# Side-chain chemistry at a nanobody interface with a DUF4258 protein

How can one binder cover a patch of hydrophobic β-strands while also satisfying the exposed backbone and arginines around it? Nonpolar side chains favor burial, but polar groups lose water when covered and need new partners. This was the problem posed by a site on a DUF4258 domain-containing protein from Alphaproteobacteria.

Target sequence: MAFSMTRHARERTTARNIPPMIVEMIVEYGDSRECGAGARSYVLTGNSMRAIRKVAGKEIAKVIEPYRTQKAYVIENAGRIITAAFAYTH

Starting nanobody (VHH) sequence: QVQLQESGGGLVQAGGSLRLSCAASGTTFRLNAVGWYRQAPGKEREFVATITNNGDTNYADSVKGRFTISRDNAKNTVYLQMNSLKPEDTAVYYCAVFDLRRLLSDDPLLYWGQGTQVTVSS

The predicted pose of the binder on its target:
């Protein structure tokens, strides 16, 4: 089953290189941690990919995996996506 | 070690402008996400603006259209241009870097400057 994206997440996302649907997946399944001042970071890990495979299936997980390997990240502050990008690209 | 130093704060009348600067050592702003936060007396530190490593920007609703974040990679410096200032913009403004080298580690991701006071009189 394809995942869905909330209207709020799409309207608040400013990342040009990461589709809003992928931002939602990173927030929903990514490992998160507190950064301070109400900011929280999200990044896909091996555990994230296992969860995606279990819930959404192998083919969806294959589509998402490049975002894990290229270290796509999201930073959220007080319910708002303030950053979504690849941490490192050549 | 990451060190951030803000400058450019001061006293300004409502409707005026200020430009804040943040210079860094021990980190490279071009490779990281950088932001401005502010803390008014008796309130928690709140998000103001960010610029990502790929140049995308984001702003709190309360400052959108009035504030502009920018970066000078050659000087390893980030700016916050603040126009049409209001008394509610009065706060200590902090530069912050999300050091992306730390994304998958237990080390702190977010590093702060010492802050610069902005006071907007009515």
């Amino acid at each position: 089953m394809a995942f869905s994206m909330t209207r709020h997440a799409r309207e608040r996302t400013t990342a040009r290189n990461i589709p809003p649907m992928i931002v939602e997946m990173i927030v929903e399944y990514g490992d998160s941690r507190e950064c301070g001042a109400g900011a929280r970071s999200y990044v896909l890990t091996g555990n994230s990919m296992r969860a995606i495979r279990k819930v959404a299936g192998k083919e969806i997980a294959k589509v998402i995996e490049p975002y894990r390997t290229q270290k796509a990240y999201v930073i959220e502050n007080a319910g708002r996506i303030i950053t979504a990008a690849f941490a490192y690209t050549h | 070690q990451v060190q951030l130093q803000e400058s450019g704060g001061g006293l300004v009348q409502a409707g005026g402008s200020l430009r804040l600067s943040c210079a860094a050592s021990g980190t490279t702003f071009r490779l990281n996400a950088v932001g401005w936060y502010r803390q008014a007396p008796g309130k928690e530190r709140e998000f103001v603006a960010t610029i990502t490593n790929n140049g995308d920007t984001n702003y709190a609703d309360s400052v959108k259209g009035r504030f502009t974040i920018s970066r000078d990679n050659a000087k390893n410096t980030v700016y916050l241009q603040m126009n049409s200032l209001k008394p509610e913009d009065t706060a200590v403004y902090y530069c912050a870097v999300f050091d992306l080298r730390r994304l998958l580690s237990d080390d702190p991701l977010l590093y702060w400057g010492q802050g610069t006071q902005v006071t907007v009189s009515s």

All structures and binding outcomes here came from a structure prediction model, not from measurement. Residues are numbered sequentially along each chain, without an antibody numbering scheme.

In the starting model, the binder's CDR2 lay against the target's I82 to A87 and reached its T14 and R16. CDR3 covered the target's C35, V43, Y73 and I75 and made backbone hydrogen bonds to its R33. Each variant was built on, and compared with, the best design so far, called the incumbent. Substitutions always refer to the binder.

## 1. L31I, N54I, D56E, P108L

These four substitutions, spread over the three CDRs, were predicted to impair binding severely. The model could not place the variant with confidence. In CDR2, D56 had formed a salt bridge with the target's R16 and a hydrogen bond to its backbone, while the other three residues had made little or no contact. Glutamate keeps the charge but reaches farther, which may have spoiled the fit, although any of the four could have been responsible.

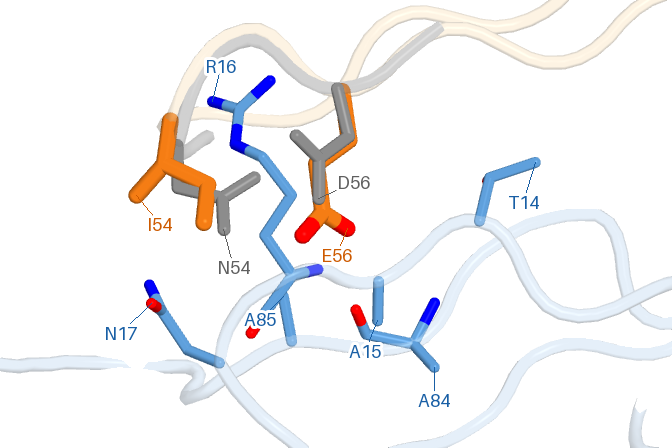
D56E and N54I near target R16, N17 and A85, with the variant laid onto the earlier pose; old side chains are gray, new ones orange and target residues blue. Only one of the repeated predictions is pictured each time, with dashes for its possible hydrogen bonds; the text goes by what most predictions agree on, which may be fewer bonds.

## 2. T50I, S105T, L110G

The calculation strongly disfavored T50I in CDR2 with S105T and L110G in CDR3, and no reliable pose emerged. T50 had hydrogen-bonded to the backbone of the target's I82, the backbone of S105 had bonded to target R33, and L110 had covered target C35 and G36. Isoleucine lacks threonine's hydroxyl and glycine offers no nonpolar cover, but their effects could not be separated.

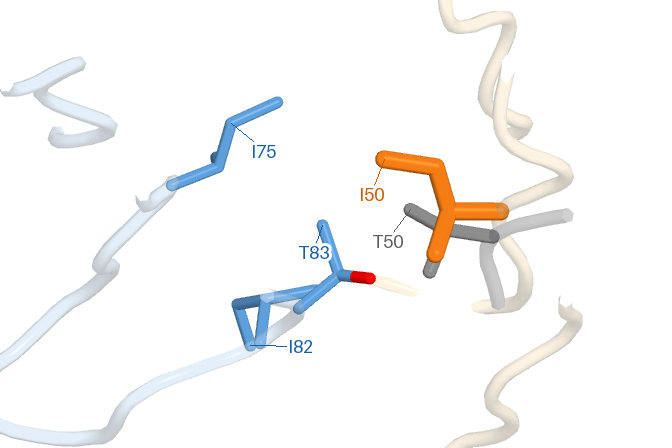
T50I beside target I75, I82 and T83.

## 3. N58Y, L100I, R102Y, L110S

With N58Y in CDR2 and three CDR3 substitutions, the variant was a poorer predicted binder. Y58 gave up asparagine's hydrogen bond to the target's T14, instead lying across target T13 and I82 to A84 and bonding to the A84 backbone. I100 and Y102 kept their predecessors' contacts. S110 exchanged nonpolar cover for a hydrogen bond to the backbone of target C35, perhaps a poor trade. Binder D56 also lost its bond to the target's R16 backbone.

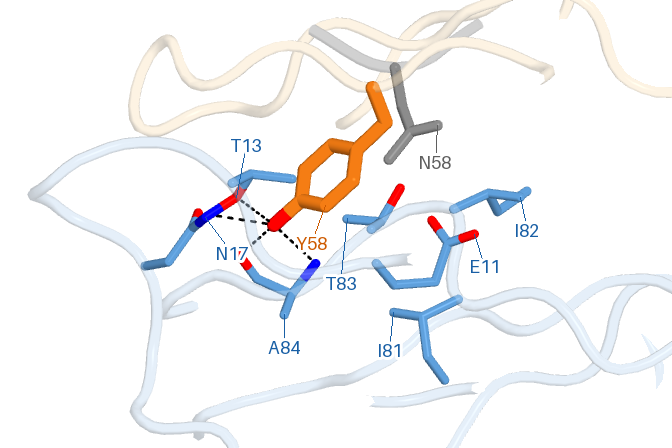
N58Y among target T13, I82, T83 and A84.

## 4. D56H, L104N, P108G, L109I

This combination was expected to reduce affinity sharply. Its placement on the target was too uncertain to interpret. Histidine removed the negative charge that had faced the target's R16, and asparagine put a polar group where L104 had touched target V43. P108G probably loosened CDR3, while L109I changed the shape of a contact with target C35.

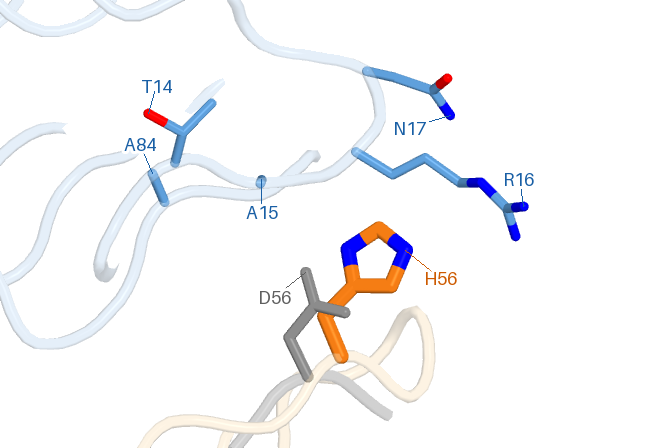
D56H near target T14, R16 and N17.

## 5. L31F, T52N, L104G

The variant carrying L31F, T52N and L104G was expected to be a much stronger binder, and it became the incumbent. In CDR2, T52 had only rested against the target's T83, whereas N52 hydrogen-bonded to T83 and to the backbone of target A84. An amide can both donate and accept hydrogen bonds, which plausibly suited this strand. Neither F31 in CDR1 nor G104 in CDR3 held a lasting contact.

Other contacts shifted too. Binder Y37 gained a hydrogen bond to target N77, and binder N54 bonded to target R16 and N17, while binder T50, D56 and N58 lost earlier bonds. The gain therefore could not be assigned to N52 alone.

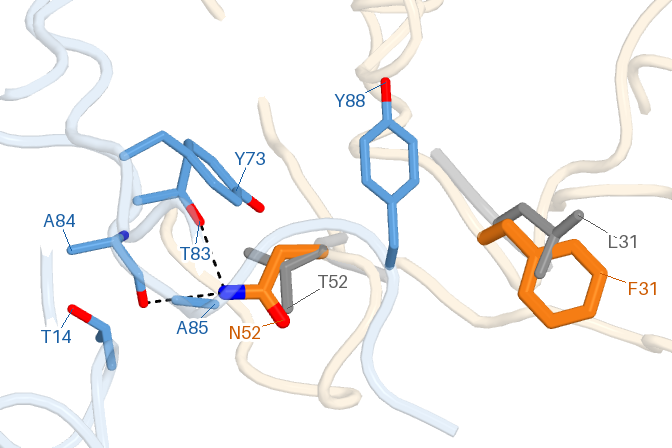
T52N and L31F, with target Y73, T83, A84 and Y88.

## 6. L103H, D107P

These two CDR3 substitutions were predicted to impair binding. L103 had nestled against the target's V43 and Y73, with a backbone bond to its K71, but the more polar histidine only grazed K71. P107 spread over target D31 to R33, S41 and V43, yet lost the backbone bond that D107 had made to R33. Proline has no backbone NH and restricts loop shape, so its new contacts may have come with an unfavorable rearrangement.

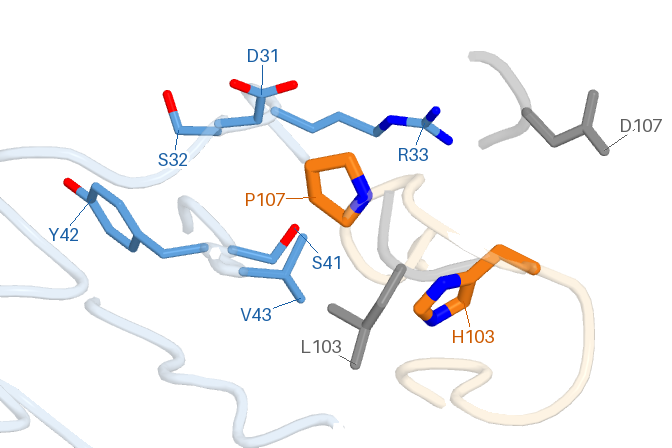
D107P and L103H near target R33, S41 and V43, with the old binder laid onto the new pose.

## 7. D56T, L103V

Together, D56T and L103V gave a far poorer predicted binder. Neutral T56 lost the salt bridge and scarcely reached the target's R16. V103 still met target V43 and Y73 but lacked the backbone bond to K71, and binder N58 lost a bond to the target's I82 backbone. Weakening both CDR2 and CDR3 at once may explain the size of the loss.

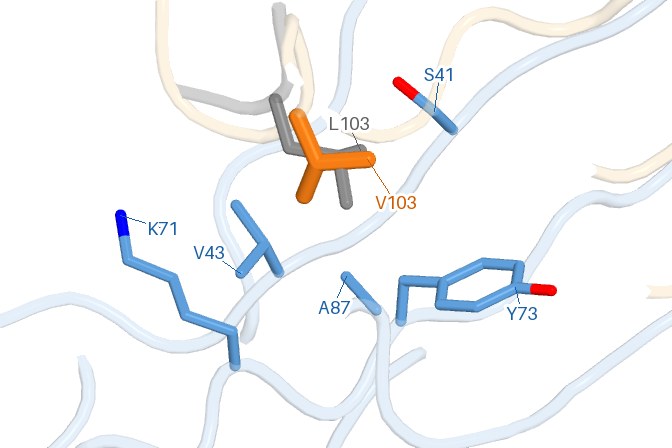
L103V near target V43, K71 and Y73.

## 8. T50N, N53H

This CDR2 pair was heavily disfavored by the calculation, which found no dependable binding arrangement. T50 had sat against the target's hydrophobic I82, a questionable neighbor for an amide. N53 had hydrogen-bonded to target Y73 and to the F86 backbone, and a bulkier histidine ring might not have reproduced that geometry.

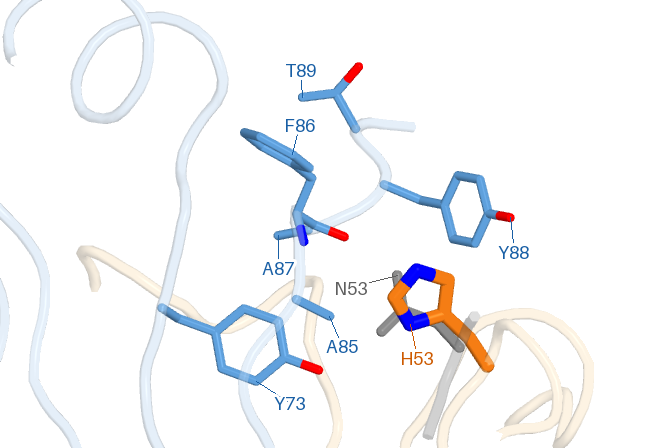
N53H near target Y73, F86 and A87.

## 9. N53S, G55S, F98Q, G104D

These substitutions in CDR2 and CDR3 were expected to reduce affinity greatly. The model did not settle on a pose. F98 had covered the target's C35, A39, I75 and I82, a largely nonpolar surface that seems ill suited to glutamine. Serine may also have been too short to replace the hydrogen bonds of N53. Both glycines had made little or no contact, though replacing them could have strained their loops.

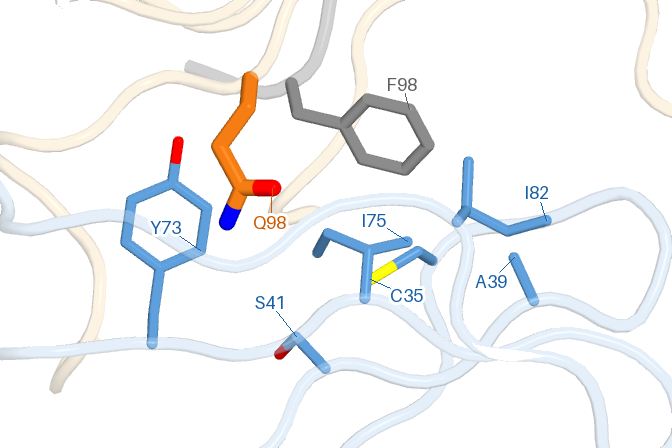
F98Q among target C35, A39, I75 and I82.

## 10. N58I, F98L, L103Q, G104V

The variant with these four substitutions was expected to be a much weaker binder. It could not be docked convincingly, leaving only the old contacts as clues. Isoleucine could not supply the side-chain hydrogen bonding of N58, which had engaged the backbone of target I81 and I82. Leucine offered less surface than F98, glutamine brought polarity to the target's V43 and Y73, and valine restricted a formerly flexible position.

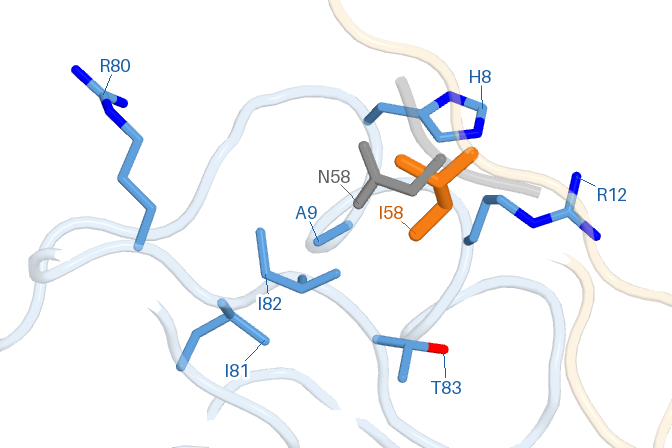
N58I near target R80, I81 and I82.

## 11. F31H, T50I

Combining F31H with T50I was predicted to improve binding, and both were carried forward. I50 extended threonine's contact with the target's I82 to include T83, while H31 made no persistent contact. Binder D106 gained a salt bridge with target R33 as binder R102 and D107 lost their backbone bonds to it.

T50I had also appeared in the strongly disfavored variant 2, with different companions. By this stage T50 no longer hydrogen-bonded to the target, so a larger nonpolar side chain may have added burial at little cost.

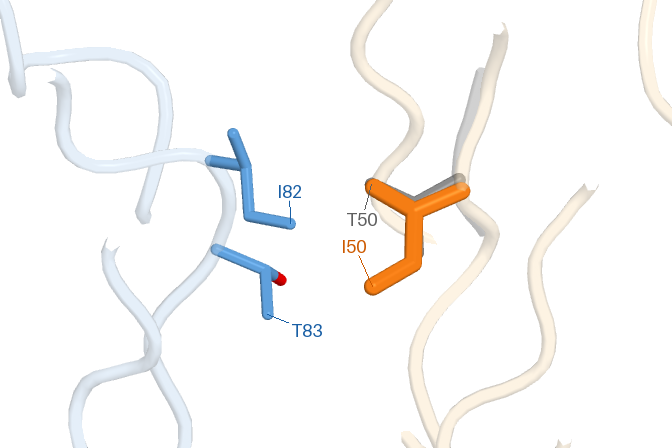
T50I beside target I82 and T83.

## 12. I50T, N52D

Restoring T50 while introducing N52D was disfavored by the calculation. Threonine regained its bond to the backbone of target I82 but lost contact with T83. D52 still touched T83, without asparagine's hydrogen bonds to it or to the A84 backbone. A carboxylate cannot donate hydrogen bonds and is costly to bury, which may account for part of the loss.

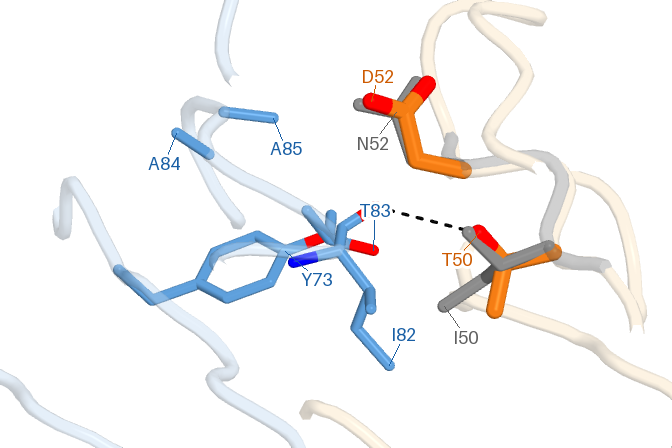
N52D and I50T along target I82, T83 and A84.

## 13. N54F, D56N

These CDR2 substitutions left predicted binding about unchanged, so the incumbent stayed. F54 lay against the target's A85 and F86, replacing a backbone bond to its R16. N56 lost the salt bridge and only brushed R16 and N17. The salt bridge was thus dispensable in this setting, possibly because the new aromatic contact compensated.

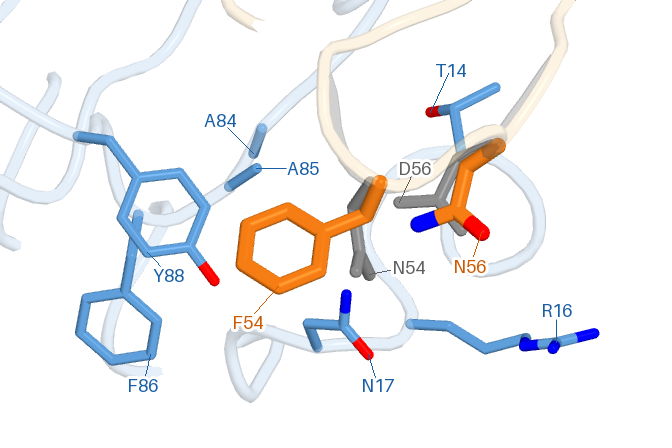
N54F and D56N near target R16, N17, A85 and F86.

## 14. G55S, D56S, L100F, S105D

This set of CDR2 and CDR3 substitutions made a poorer predicted binder. S56 gave up the salt bridge to the target's R16, and S55 lost even glycine's faint contact there. F100 kept target Y73 but moved from A87 to I75, while binder L103 lost Y73, suggesting that the ring crowded its neighbor. D105 remained at the fringe of target R33 and formed no salt bridge.

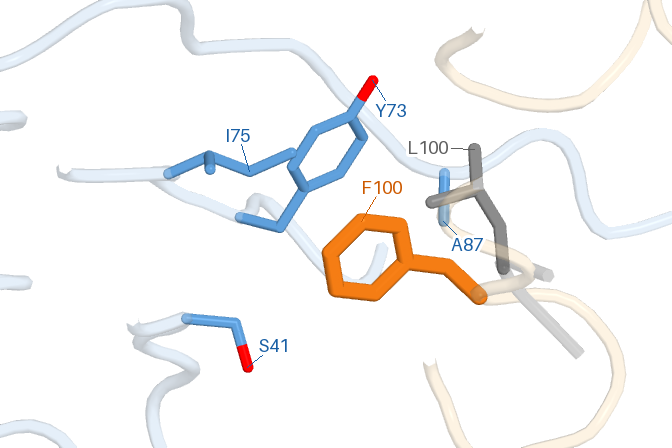
L100F among target Y73, I75 and A87.

## 15. R30N, N54D

The calculation neither favored nor disfavored R30N with N54D, and the incumbent was retained. Position 30 in CDR1 stayed clear of the target. D54 traded a backbone bond to the target's R16 for a hydrogen bond to its N17, apparently an even exchange.

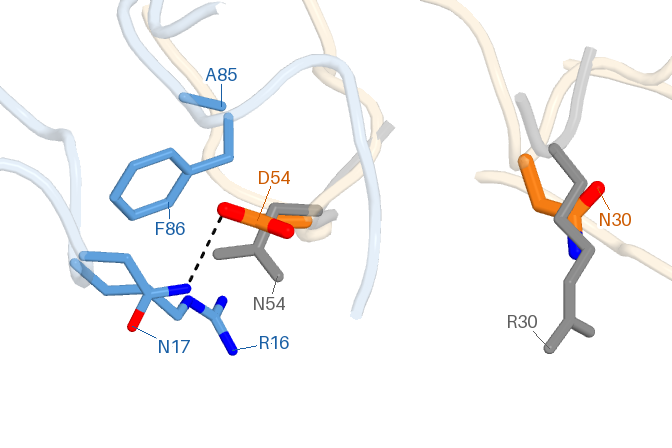
N54D and R30N, with target R16, N17, A85 and F86.

## 16. G55A, F98I, R101K

Taken together, G55A, F98I and R101K were predicted to impair binding markedly. I98 retained the target's C35 and I75 but no longer reached A39, and A55 lost touch with target R16. K101 gained a backbone bond to target K71, whereas binder Y37 and N52 lost bonds to target N77 and A84. The smaller, branched residue at 98 may have filled the central patch poorly and unsettled the contacts around it.

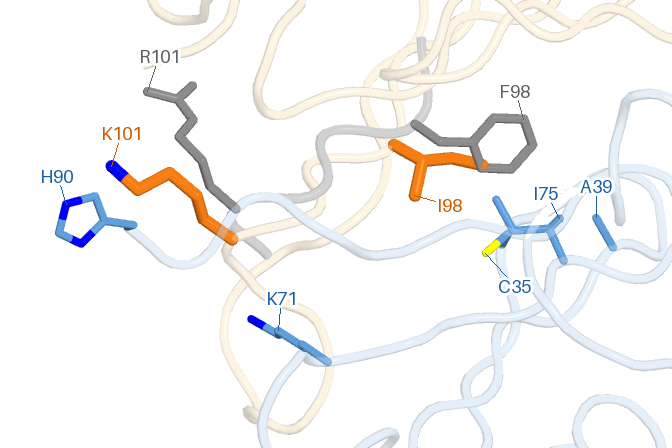
F98I and R101K, with target C35, A39, K71 and I75.

## 17. F29L, N54D, N58S, G104Y

These four substitutions were expected to enhance affinity, and all entered the new incumbent. In CDR3, G104 had hardly reached the target's V43, but Y104 lay against V43 and K71 and hydrogen-bonded to the L44 backbone. Tyrosine's ring and hydroxyl plausibly suited this mixed surface.

In CDR2, S58 stayed against target I82 and switched its hydrogen bond from that residue's backbone to R80. D54 engaged both R16 and N17 of the target, and binder D56 regained its bond to the R16 backbone. L29 made no lasting contact. Since N54D had been part of a neutral pair in variant 15, the gain probably depended on its companions.

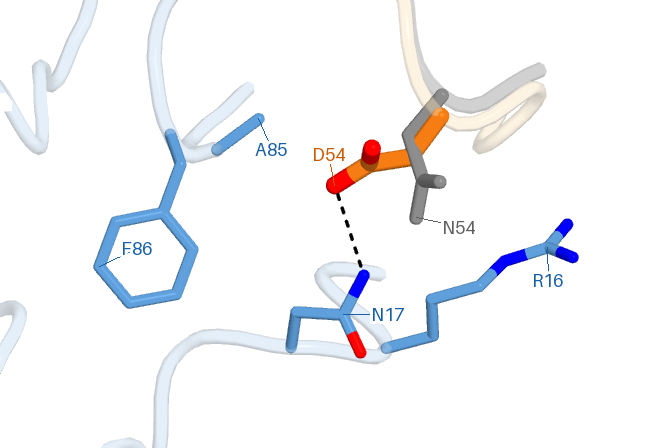
N54D near target R16, N17, A85 and F86.

## 18. H31Q, A33W, R102H, S105E

With these CDR1 and CDR3 substitutions, the variant was a far poorer predicted binder. Q31 exchanged histidine's contact with the target's Y88 for a hydrogen bond to its H90. The large W33 pressed against target I82 and T83, where alanine had only skimmed Y73 and I75. Binder I50 and N52 lost their close fit to T83, and N52 its bond to target A84, suggesting that tryptophan displaced them. H102 and E105 preserved the backbone bonds to target R33.

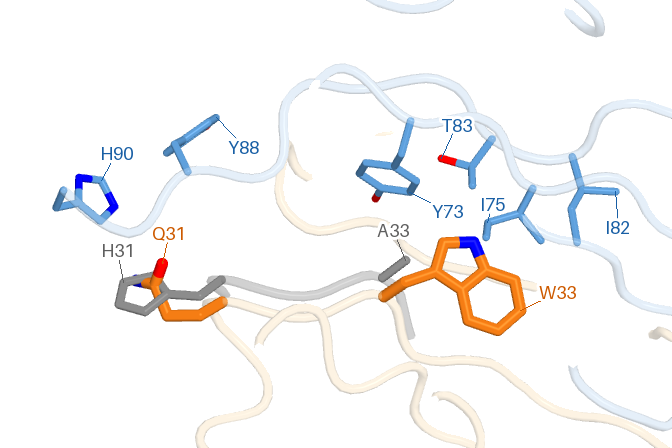
A33W and H31Q, with target I82, T83, Y88 and H90.

## 19. A33G, N52A, L103F, L109V

The calculation strongly disfavored this group of substitutions. A52 lacked the amide that had bonded to the target's T83 and A84, and binder D54 lost its bonds to target R16 and N17. F103 left target Y73 for the region around R33 and S41, while keeping V43. G33 stayed marginal, and V109 retained target C35 and added R33. The extra CDR3 contacts apparently did not offset the loosening of CDR2.

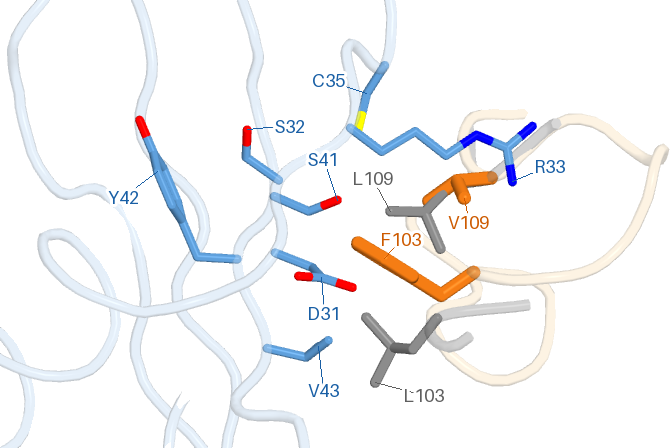
L103F and L109V near target R33, C35, S41 and V43.

## What the predictions favor at this site

Variant 17 was the best design overall, with a confidently modelled interface and much stronger predicted binding than the starting nanobody. It differed from the start by F29L, L31H, T50I, T52N, N54D, N58S and L104Y.

Final sequence: QVQLQESGGGLVQAGGSLRLSCAASGTTLRHNAVGWYRQAPGKEREFVAIINNDGDTSYADSVKGRFTISRDNAKNTVYLQMNSLKPEDTAVYYCAVFDLRRLYSDDPLLYWGQGTQVTVSS

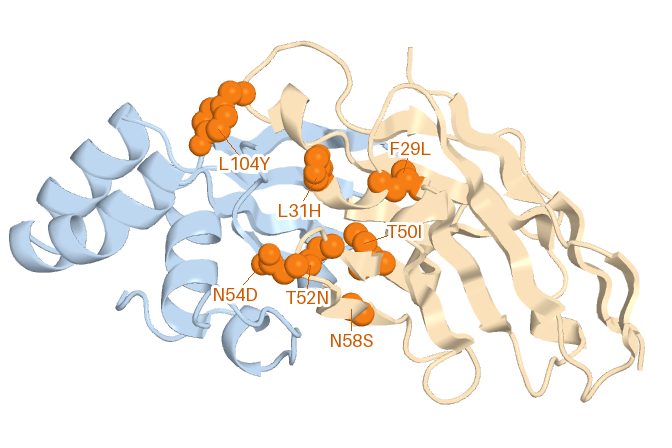
The final complex, with the target pale blue, the binder pale orange and side chains that differ from the start as orange spheres.

Because substitutions always came in groups, the preferences at single positions are inferences. The predictions favored nonpolar cover at the center: binder F98 over target C35, A39 and I75, L100 and L103 around target Y73, and L109 and L110 over target C35. Binder F47 and I50 covered target I82, and framework Y37 hydrogen-bonded to target N77.

Around that center, the predictions favored well-placed polar groups. Binder N52 and N53 served target T83, Y73 and the backbone of A84 and F86, and the small S58 reached target R80. D54 and D56 suited the target's R16 loop, although F54 with N56 was tolerated. Y104 added ring contact and a hydrogen bond near target V43, while the CDR3 backbone engaged target R33.

Every variant that replaced binder N52, N53, G55, F98, L100, L103, L109 or L110 was disfavored, even when the replacement looked conservative. The predictions argued for keeping those residues, and for avoiding charge at binder position 52, bulk at positions 33 and 58, and polar side chains over the hydrophobic center.